# Tuning a minibinder against a VapC-family toxin

The target is a type II toxin-antitoxin system VapC family toxin from *Alienimonas chondri*.

Target sequence: MSGRTLIDASVLVAAFNARDPRHAACVRAVGQAASPALTTWPVLTEAFYLLRRYRGAVSKIIALVRKGDLSVEPPPPGFLDWYEAYAATYADREVDLADASLVRLAELRGVDTILTLDRKDFSVYRIGVTGAFRILPEDAD

Starting binder sequence: DEEEDEAMNEIFDLLLEHGFEEAQRMIARMANDPGSSPAERRIARIQLDLMENPEAAERFFRKLEN

Modelled complex:
């Protein structure tokens, strides 16, 4: 069970930005996650881009990876074919590639807990056929 | 706010270069020094509060320590 938490770019970015109103909740969520939290290369690319003006933030995320607190998982074989099919099942919305990478990782690892601020998207995405994400951090209400 | 961004960069530098307790003392000094800018004091206060309360937030900052 420990180390079975996925993390999205939104929570990473907010955890390194004290001006974000969700900063405290994201810091707590990352602190509570058992090491390692799992993420993917598309997510890391997005997070690094969004944090590029905070010179220490990227270095600190790299340190988290080095120390085993964050694990950046490669795409599985056939990921893009899987992505095209998966996105097609959501005709009413665009499925972001980074989001899809977390969905696939969740499926392959048997993980359902995700740290994300994008509740409207992740509440809709299914893991496999019927799996639902457990989304953290929860709002105070 | 560019001044708050710079304060945040300074705090990350402290965390990168020092252990948790030493960085905490330096951030506390920044938060309380009348010579610090208003931005520095505000950002340092936010981070200091999180470093000690709640415990989950403290665990995040301990993951960052050098």
């Amino acid at each position: 069970m420990s180390g079975r938490t996925l993390i999205d770019a939104s929570v990473l970015v907010a955890a390194f930005n004290a001006r974000d109103p969700r900063h405290a909740a994201c810091v707590r969520a990352v602190g509570q996650a058992a090491s390692p939290a799992l993420t993917t290369w598309p997510v890391l690319t997005e997070a690094f881009y969004l944090l590029r003006r905070y010179r220490g933030a990227v270095s600190k995320i790299i340190a988290l990876v080095r120390k085993g607190d964050l694990s950046v998982e490669p795409p599985p074989p056939g990921f893009l074919d899987w992505y095209e099919a998966y996105a097609a099942t959501y005709a009413d919305r665009e499925v972001d590639l980074a989001d899809a990478s977390l969905v696939r990782l969740a499926e392959l690892r048997g993980v359902d807990t995700i740290l994300t601020l994008d509740r409207k998207d992740f509440s809709v995405y299914r893991i496999g056929v019927t799996g639902a994400f457990r989304i953290l951090p929860e709002d105070a209400d | 706010d560019e001044e708050e961004d710079e304060a945040m960069n300074e705090i990350f530098d402290l965390l990168l270069e020092h252990g948790f307790e030493e960085a905490q003392r330096m951030i506390a000094r920044m938060a309380n020094d009348p010579g610090s800018s208003p931005a520095e004091r505000r950002i340092a206060r936010i981070q200091l509060d999180l470093m000690e309360n709640p415990e989950a937030a403290e665990r995040f900052f301990r993951k960052l320590e050098n």

Structures and outcomes alike are inferred by a structure prediction model, not measured.

## The helices and their first contacts

The first design carries Ala56Pro + Lys63Arg, both in the binder's helix 4. Ala56 packs on target Arg28 and Gln32. The Lys63 side chain hydrogen-bonds to the backbone of target Val30 and Ala33 and packs on Asp69, while its own backbone bonds to Lys67. Binding with Ala56Pro + Lys63Arg is predicted to worsen sharply, so the lead stays unchanged. The model offers no reliable placement for the new side chains, so the contacts cannot explain the drop.

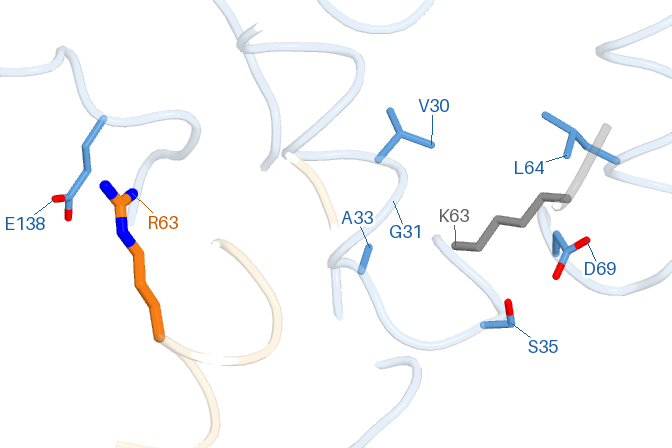
Binder mutation Lys63Arg near target Val30, Gly31, Ala33, Ser35 and Asp69, with the old side chain gray, the new one orange and target residues blue; the variant is laid onto the earlier pose. In every panel, a dashed line is a polar contact in that particular model; some don't hold up in repeat predictions, and the text doesn't count them.

The next design is Leu15Tyr + Ile46Val. In helix 1, Leu15 gives a backbone hydrogen bond to target Lys60; in helix 3, Ile46 only grazes Ala18 and His23. The Leu15Tyr + Ile46Val variant's predicted binding underperforms the current lead, which is kept. The modelled pose is too uncertain to say which mutation matters.

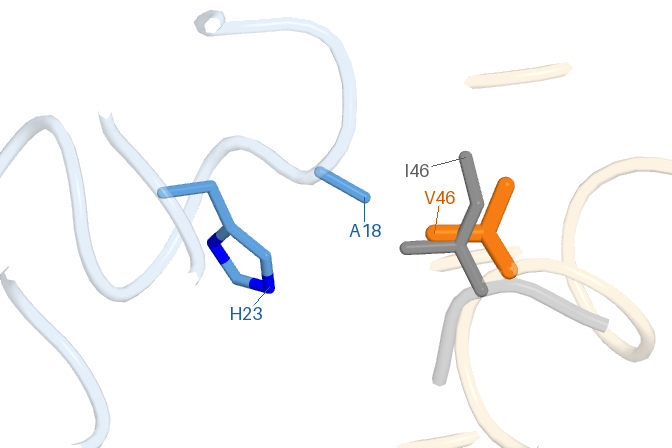
Binder mutation Ile46Val beside target Ala18 and His23.

Now Glu4Met + Leu50Met. Glu4, in helix 1, forms a salt bridge with target Arg19; Leu50, in helix 3, packs on His23 and Ala24. I'd call Glu4Met + Leu50Met a clear loser for predicted binding, and the lead stands. Without a dependable pose, the likeliest reason is charge: methionine cannot pair with Arg19 as glutamate does.

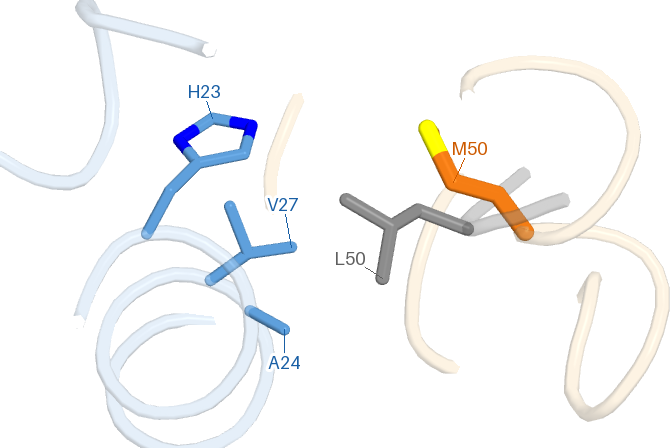
Binder mutation Leu50Met near target His23, Ala24 and Val27, laid onto the earlier pose.

Phe12Leu + Arg59Leu comes next. Phe12, in helix 1, packs on target Phe16, Gly56 and Ala57. Arg59, in helix 4, packs on Gly31 and hydrogen-bonds to its backbone. If Phe12Leu + Arg59Leu is made, the binder is predicted to bind worse, and neither mutation is kept. The new contacts are unresolved, but leucine lacks both phenylalanine's ring and arginine's hydrogen-bonding ability.

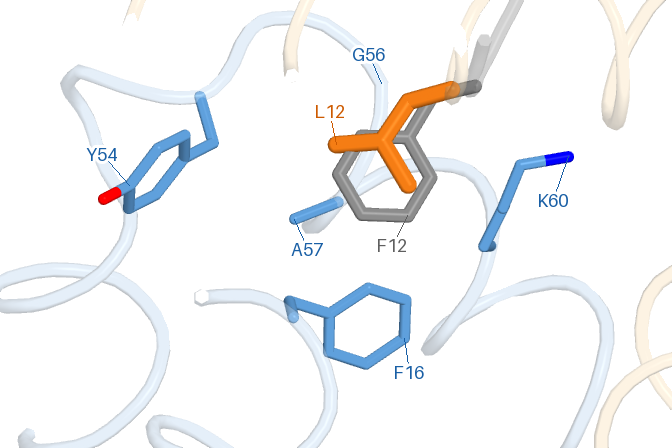
Binder mutation Phe12Leu near target Phe16, Tyr54, Gly56, Ala57 and Lys60.

## The helix 1 edge, the loop and helix 4

This design pairs Met8Ile with Pro54Asp. Met8, in helix 1, packs on target Ala18; Pro54, in the loop before helix 4, packs on Arg28. The binder bearing Met8Ile + Pro54Asp is predicted to far outperform the current lead, and becomes the new one. Ile8 now packs on Tyr54 as well as Ala18, Asp54 adds a salt bridge to Arg28, and binder Phe61 gains contact with Val27. Opposite charges at Arg28 probably help, though the two mutations are not separated.

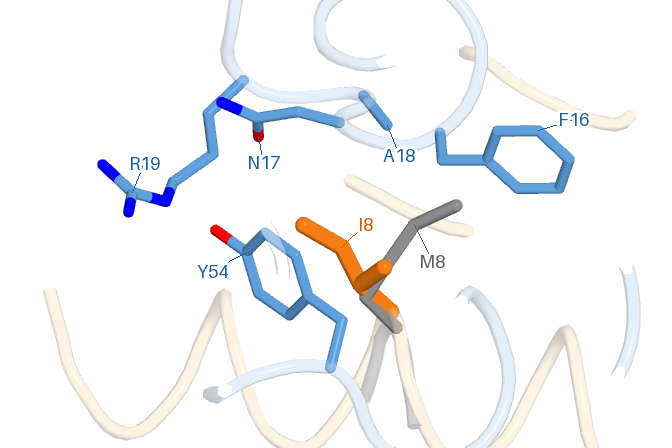
Binder mutation Met8Ile near target Phe16, Asn17, Ala18, Arg19 and Tyr54.

Lys63Arg returns, this time alone. Lys63 still reaches the backbone of target Val30 and Ala33 and packs on Asp69. Binding with Lys63Arg is predicted to hold at about the same level, so the lead keeps Lys63. Arg63 retains those contacts and adds hydrogen bonds to Ser35 and the backbone of Gly31. Both side chains are long and positively charged, which probably explains the tie.

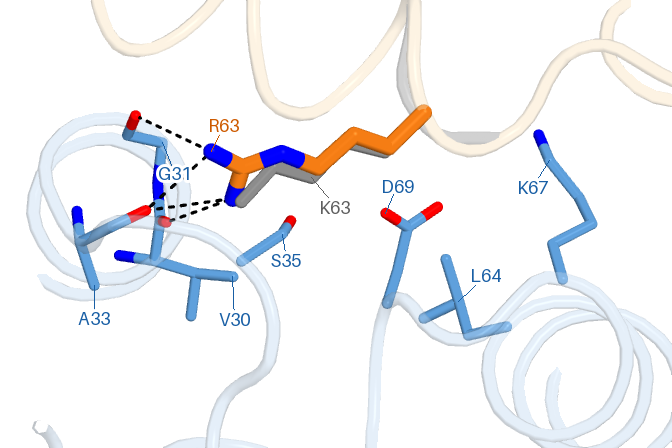
Binder mutation Lys63Arg near target Val30, Gly31, Ala33, Ser35, Lys67 and Asp69.

Asn9Phe follows, in helix 1. In the current lead, the Asn9 side chain hydrogen-bonds to the backbone of target Arg53 and Arg55 and packs on Tyr54 and Arg55. The Asn9Phe variant's predicted binding underperforms the current lead, which is retained. Phe9 packs only on Tyr54, and binder Asp5 loses its hydrogen bond to that same tyrosine. The likely cost is polarity: phenylalanine cannot replace asparagine's side-chain hydrogen bonds.

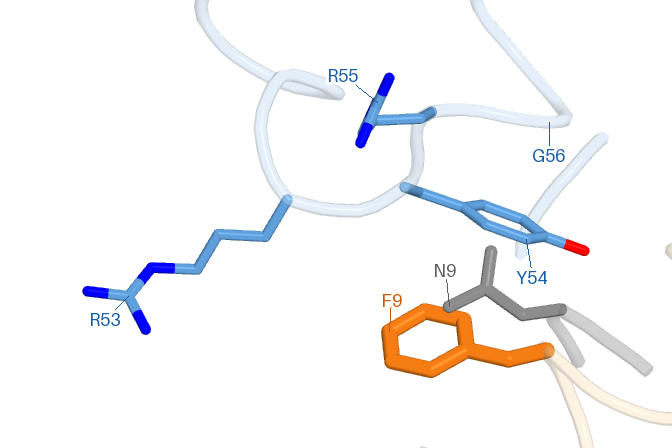
Binder mutation Asn9Phe near target Arg53, Tyr54, Arg55 and Gly56.

Next is Arg59Trp + Phe61Tyr, both in helix 4. Arg59 packs on target Gly31 and hydrogen-bonds to its backbone; Phe61 packs on Val27. I'd call Arg59Trp + Phe61Tyr a loser for predicted binding, and the lead is unchanged. Both new residues keep their packing, but Trp59 drops the hydrogen bond to Gly31. Losing that polar contact may contribute, though the pair leaves the blame shared.

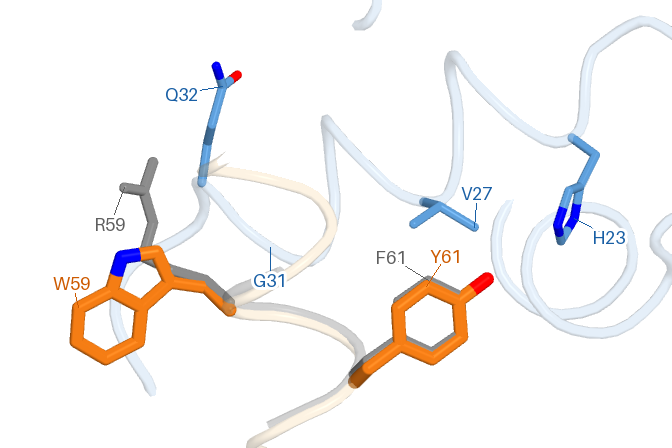
Binder mutations Arg59Trp and Phe61Tyr near target His23, Val27, Gly31 and Gln32.

## The hydrophobic center

Phe60Ile changes a helix 4 residue that packs on target Ala15, Phe16, Val27 and Val30. If Phe60Ile is made, the binder is predicted to bind far worse, so Phe60 stays. Ile60 touches only Val30 and Gly31, and several neighboring contacts go too, including the hydrogen bond from binder Gln47 to His23. The smaller side chain, lacking a ring, probably fills this nonpolar site poorly.

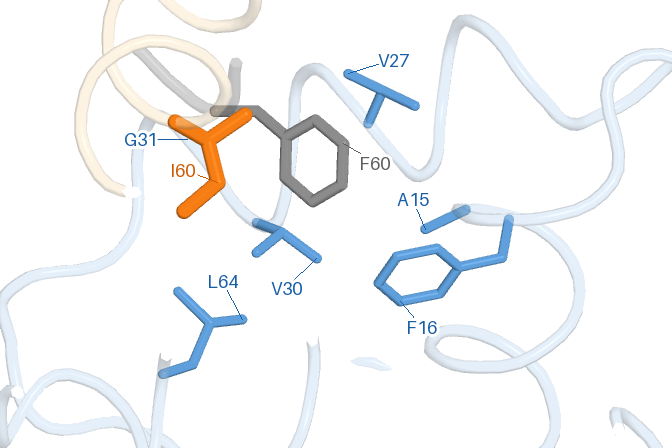
Binder mutation Phe60Ile near target Ala15, Phe16, Val27, Val30 and Gly31.

Phe12Leu + Leu50Arg revisits two positions. Phe12 packs on target Phe16, Gly56 and Ala57, while Leu50 packs on Ala24. The binder bearing Phe12Leu + Leu50Arg is predicted to fall far short of the current lead, and is dropped. Leu12 makes only slight contact with Phe16 and Lys60; Arg50 still packs on Ala24. Losing the ring at 12 and placing a charge beside nonpolar Ala24 are both plausible causes.

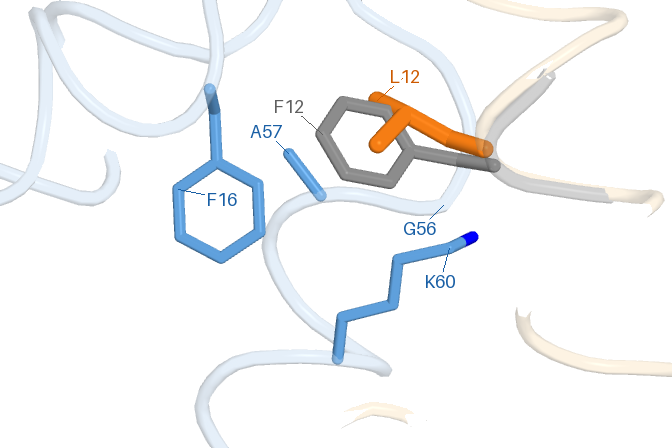
Binder mutation Phe12Leu near target Phe16, Gly56, Ala57 and Lys60.

Leu50Ile tests position 50 alone, where leucine packs on target Ala24. Binding with Leu50Ile is predicted to worsen, and Leu50 is kept. Ile50 actually adds contact with His23, but binder Ile8 and Ile43 both lose Ala18, and Lys63 loses its bond to the Ala33 backbone. The two side chains match in size and polarity, so the cost seems to come through these neighbors.

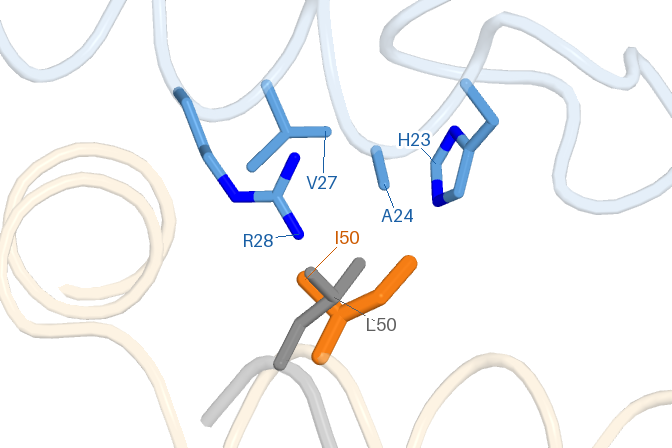
Binder mutation Leu50Ile near target His23, Ala24, Val27 and Arg28.

Leu16Ala + Leu50Phe joins a helix 1 mutation to a helix 3 one. Leu16 packs on target Lys60, and Leu50 on Ala24. The Leu16Ala + Leu50Phe variant's predicted binding underperforms the current lead by a wide margin, so both leucines remain. Phe50 gains His23 and Val27, yet Ala16 hardly reaches Lys60, and binder Asn9 loses its bond to the Arg53 backbone. Alanine's small size may be part of the problem, but the pair hides each share.

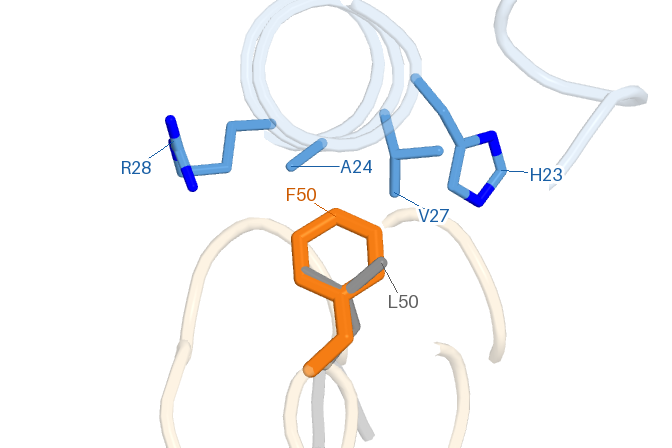
Binder mutation Leu50Phe near target His23, Ala24, Val27 and Arg28.

Phe12Tyr changes helix 1 alone, at the residue packing on target Phe16, Gly56 and Ala57. I'd call Phe12Tyr a winner for predicted binding, and it joins the current lead. Tyr12 still packs on Phe16 and Gly56 but loses Ala57, and binder Phe61 loses Val27. The listed contacts therefore do not explain the gain; perhaps keeping the ring while adding a polar hydroxyl suits this site.

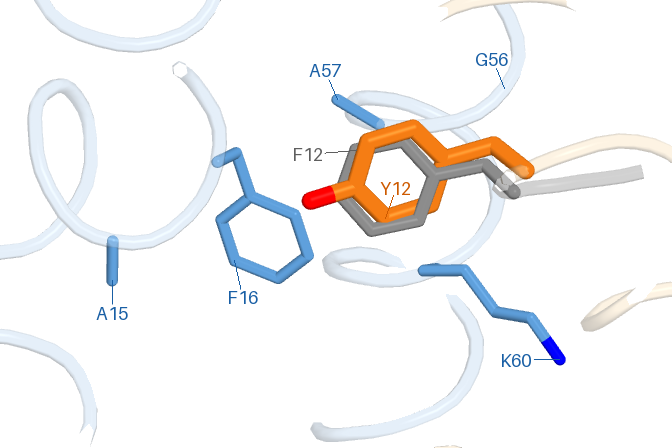
Binder mutation Phe12Tyr near target Ala15, Phe16, Gly56, Ala57 and Lys60.

## Helix 1 again, the tail and helix 3

Here Tyr12Ile is paired with Glu65Leu. Tyr12 packs on target Phe16 and Gly56; Glu65, in the tail after helix 4, gives a backbone hydrogen bond to Lys67. If Tyr12Ile + Glu65Leu is made, the binder is predicted to bind far worse, and the lead holds its place. Ile12 keeps Gly56 but loses Phe16, while the backbone bond at 65 survives. Loss of the aromatic ring is a likely factor, though not an isolated one.

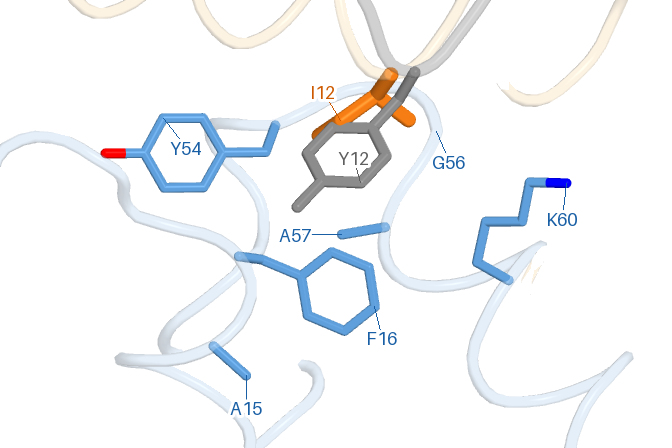
Binder mutation Tyr12Ile near target Ala15, Phe16, Tyr54, Gly56 and Ala57.

Glu65Tyr alters the tail alone, where residue 65 bonds through its backbone to target Lys67. The binder bearing Glu65Tyr is predicted to underperform the current lead, so Glu65 stays. That backbone bond persists, and binder Phe61 even regains Val27. The contacts do not account for the loss; removing a negative charge near positive Lys67 may.

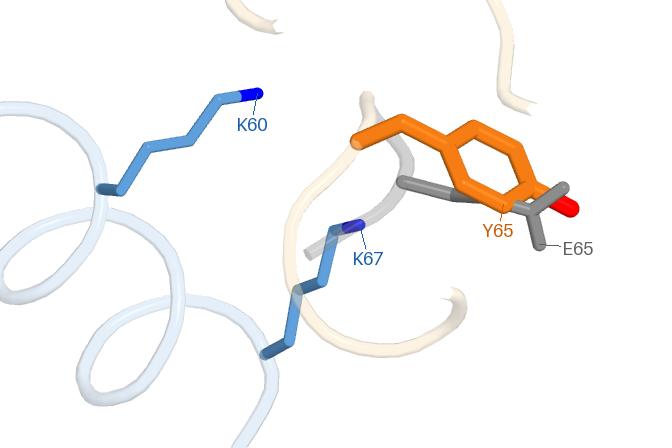
Binder mutation Glu65Tyr near target Lys60 and Lys67.

Ile43Leu + Arg62Gly spans helices 3 and 4. Ile43 packs on target Ala18, and Arg62 makes only marginal contact with Lys67. Binding with Ile43Leu + Arg62Gly is predicted to worsen greatly, and neither mutation is adopted. Leu43 keeps Ala18 and adds Arg19, but binder Ile8 loses Ala18, Tyr12 loses Gly56 and Gln47 loses His23. These losses fit the result without showing which mutation causes it.

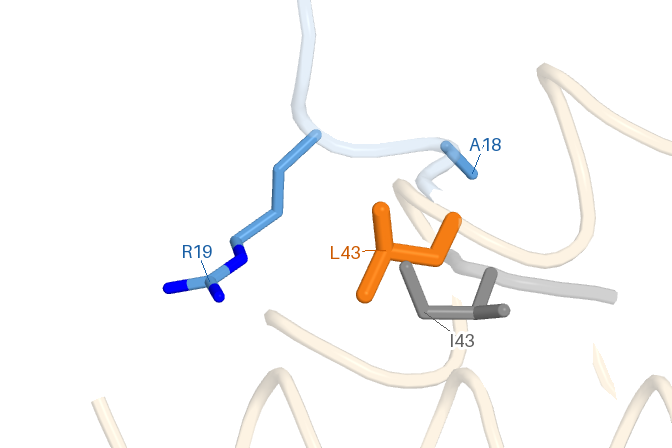
Binder mutation Ile43Leu near target Ala18 and Arg19.

Ile8Asp + Phe60Leu changes helices 1 and 4. Ile8 packs on target Ala18, Arg19 and Tyr54; Phe60 packs on Ala15, Phe16, Val27 and Val30. The Ile8Asp + Phe60Leu variant's predicted binding underperforms the current lead by far, and both original residues remain. Asp8 gains a salt bridge to Arg19 but loses Ala18 and Tyr54, while Leu60 loses Ala15 and Phe16. The new charge pair apparently cannot offset the lost nonpolar packing.

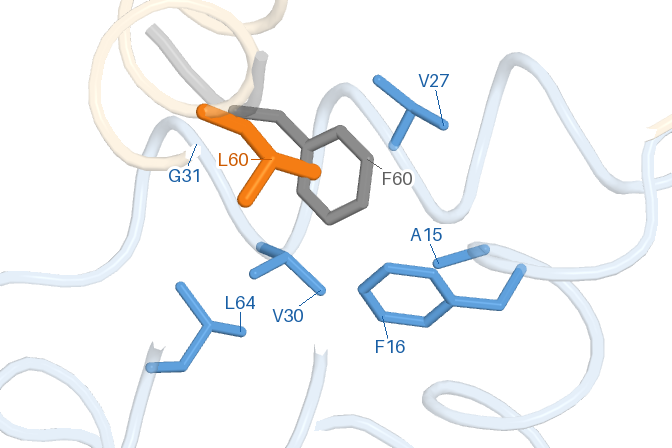
Binder mutation Phe60Leu near target Ala15, Phe16, Val27, Val30 and Gly31.

## Helix 3 and the end of helix 4

Gln47Phe + Lys63Arg comes next. Gln47, in helix 3, hydrogen-bonds to target His23; Lys63 bonds to the backbone of Val30 and Ala33 and packs on Asp69. I'd call Gln47Phe + Lys63Arg a winner for predicted binding, and both enter the current lead. Phe47 packs on Ala18, displacing binder Ile43 from it, and Arg63 adds Gly31. Nonpolar packing at 47 may help, but the mutations are not separated in this lead.

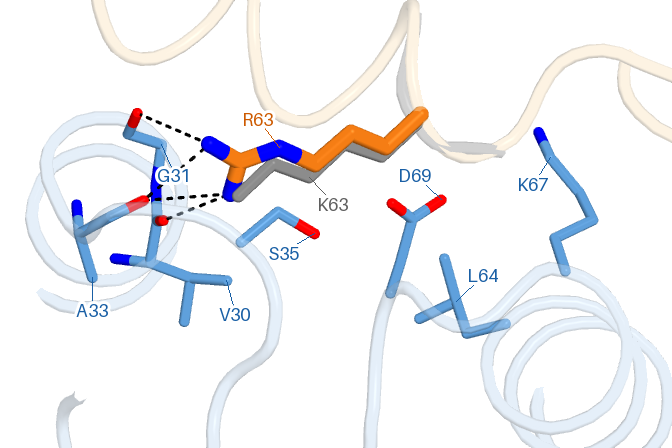
Binder mutation Lys63Arg near target Val30, Gly31, Ala33, Ser35, Lys67 and Asp69.

Leu64Gln, near the end of helix 4, replaces a residue packing on target Phe16, Lys60 and Leu64, with a backbone hydrogen bond to Lys60. If Leu64Gln is made, the binder is predicted to bind about equally well, so the lead keeps Leu64. Gln64 preserves all of these contacts, and its similar size probably lets it stand in for leucine.

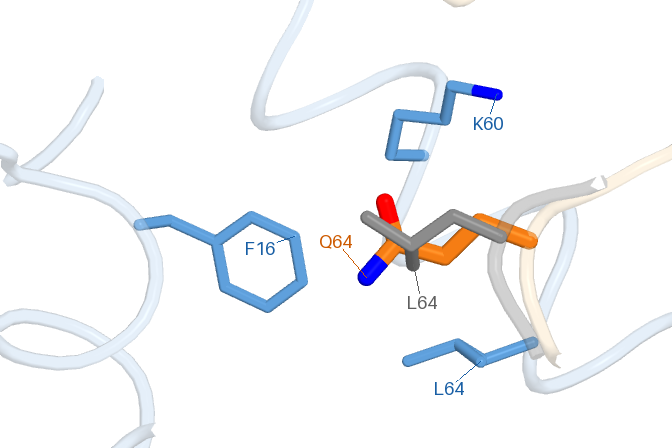
Binder mutation Leu64Gln near target Phe16, Lys60 and Leu64.

The best design therefore carries Met8Ile, Phe12Tyr, Gln47Phe, Pro54Asp and Lys63Arg, and is predicted to bind far better than the start.

Best binder sequence: DEEEDEAINEIYDLLLEHGFEEAQRMIARMANDPGSSPAERRIARIFLDLMENDEAAERFFRRLEN

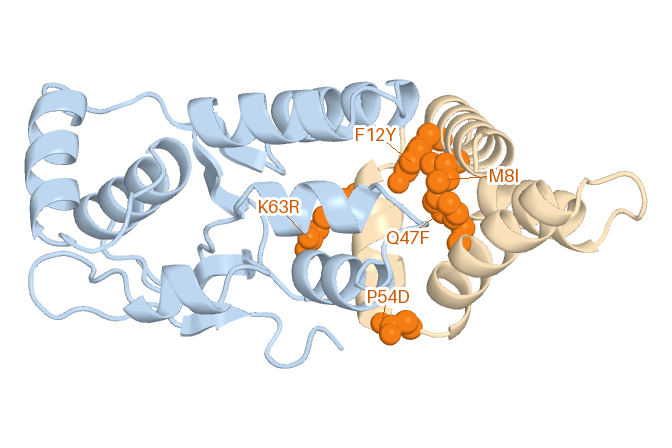
The whole complex, with the target pale blue, the binder pale orange and the side chains that differ from the start shown as orange spheres.

## What this target wants from a binder

The predictions favor an aromatic core. Position 60 wants phenylalanine against target Ala15, Phe16, Val27 and Val30: isoleucine alone fares far worse, and leucine fails in a pair. Position 12 favors a ring too, with tyrosine ahead of phenylalanine; leucine and isoleucine appear only in losing pairs.

Around that core, position 8 seems to suit isoleucine, and position 50 favors leucine, since even isoleucine costs binding. Phenylalanine at 47 is promising but arrives together with Lys63Arg.

At the rim, polarity and charge matter. Asparagine at 9 suits the backbone of target Arg53 and Arg55. Aspartate at 54 plausibly pairs with Arg28, though its gain is shared with Met8Ile. Position 63 accepts lysine or arginine, and glutamate at 65 is better kept. Glutamate at 4 and arginine at 59 look useful, but were changed only in pairs.

The predictions advise against shrinking the core side chains, trading Asn9 for a greasy ring, or assuming that an added contact means better binding: Leu50Ile gains one and still loses ground.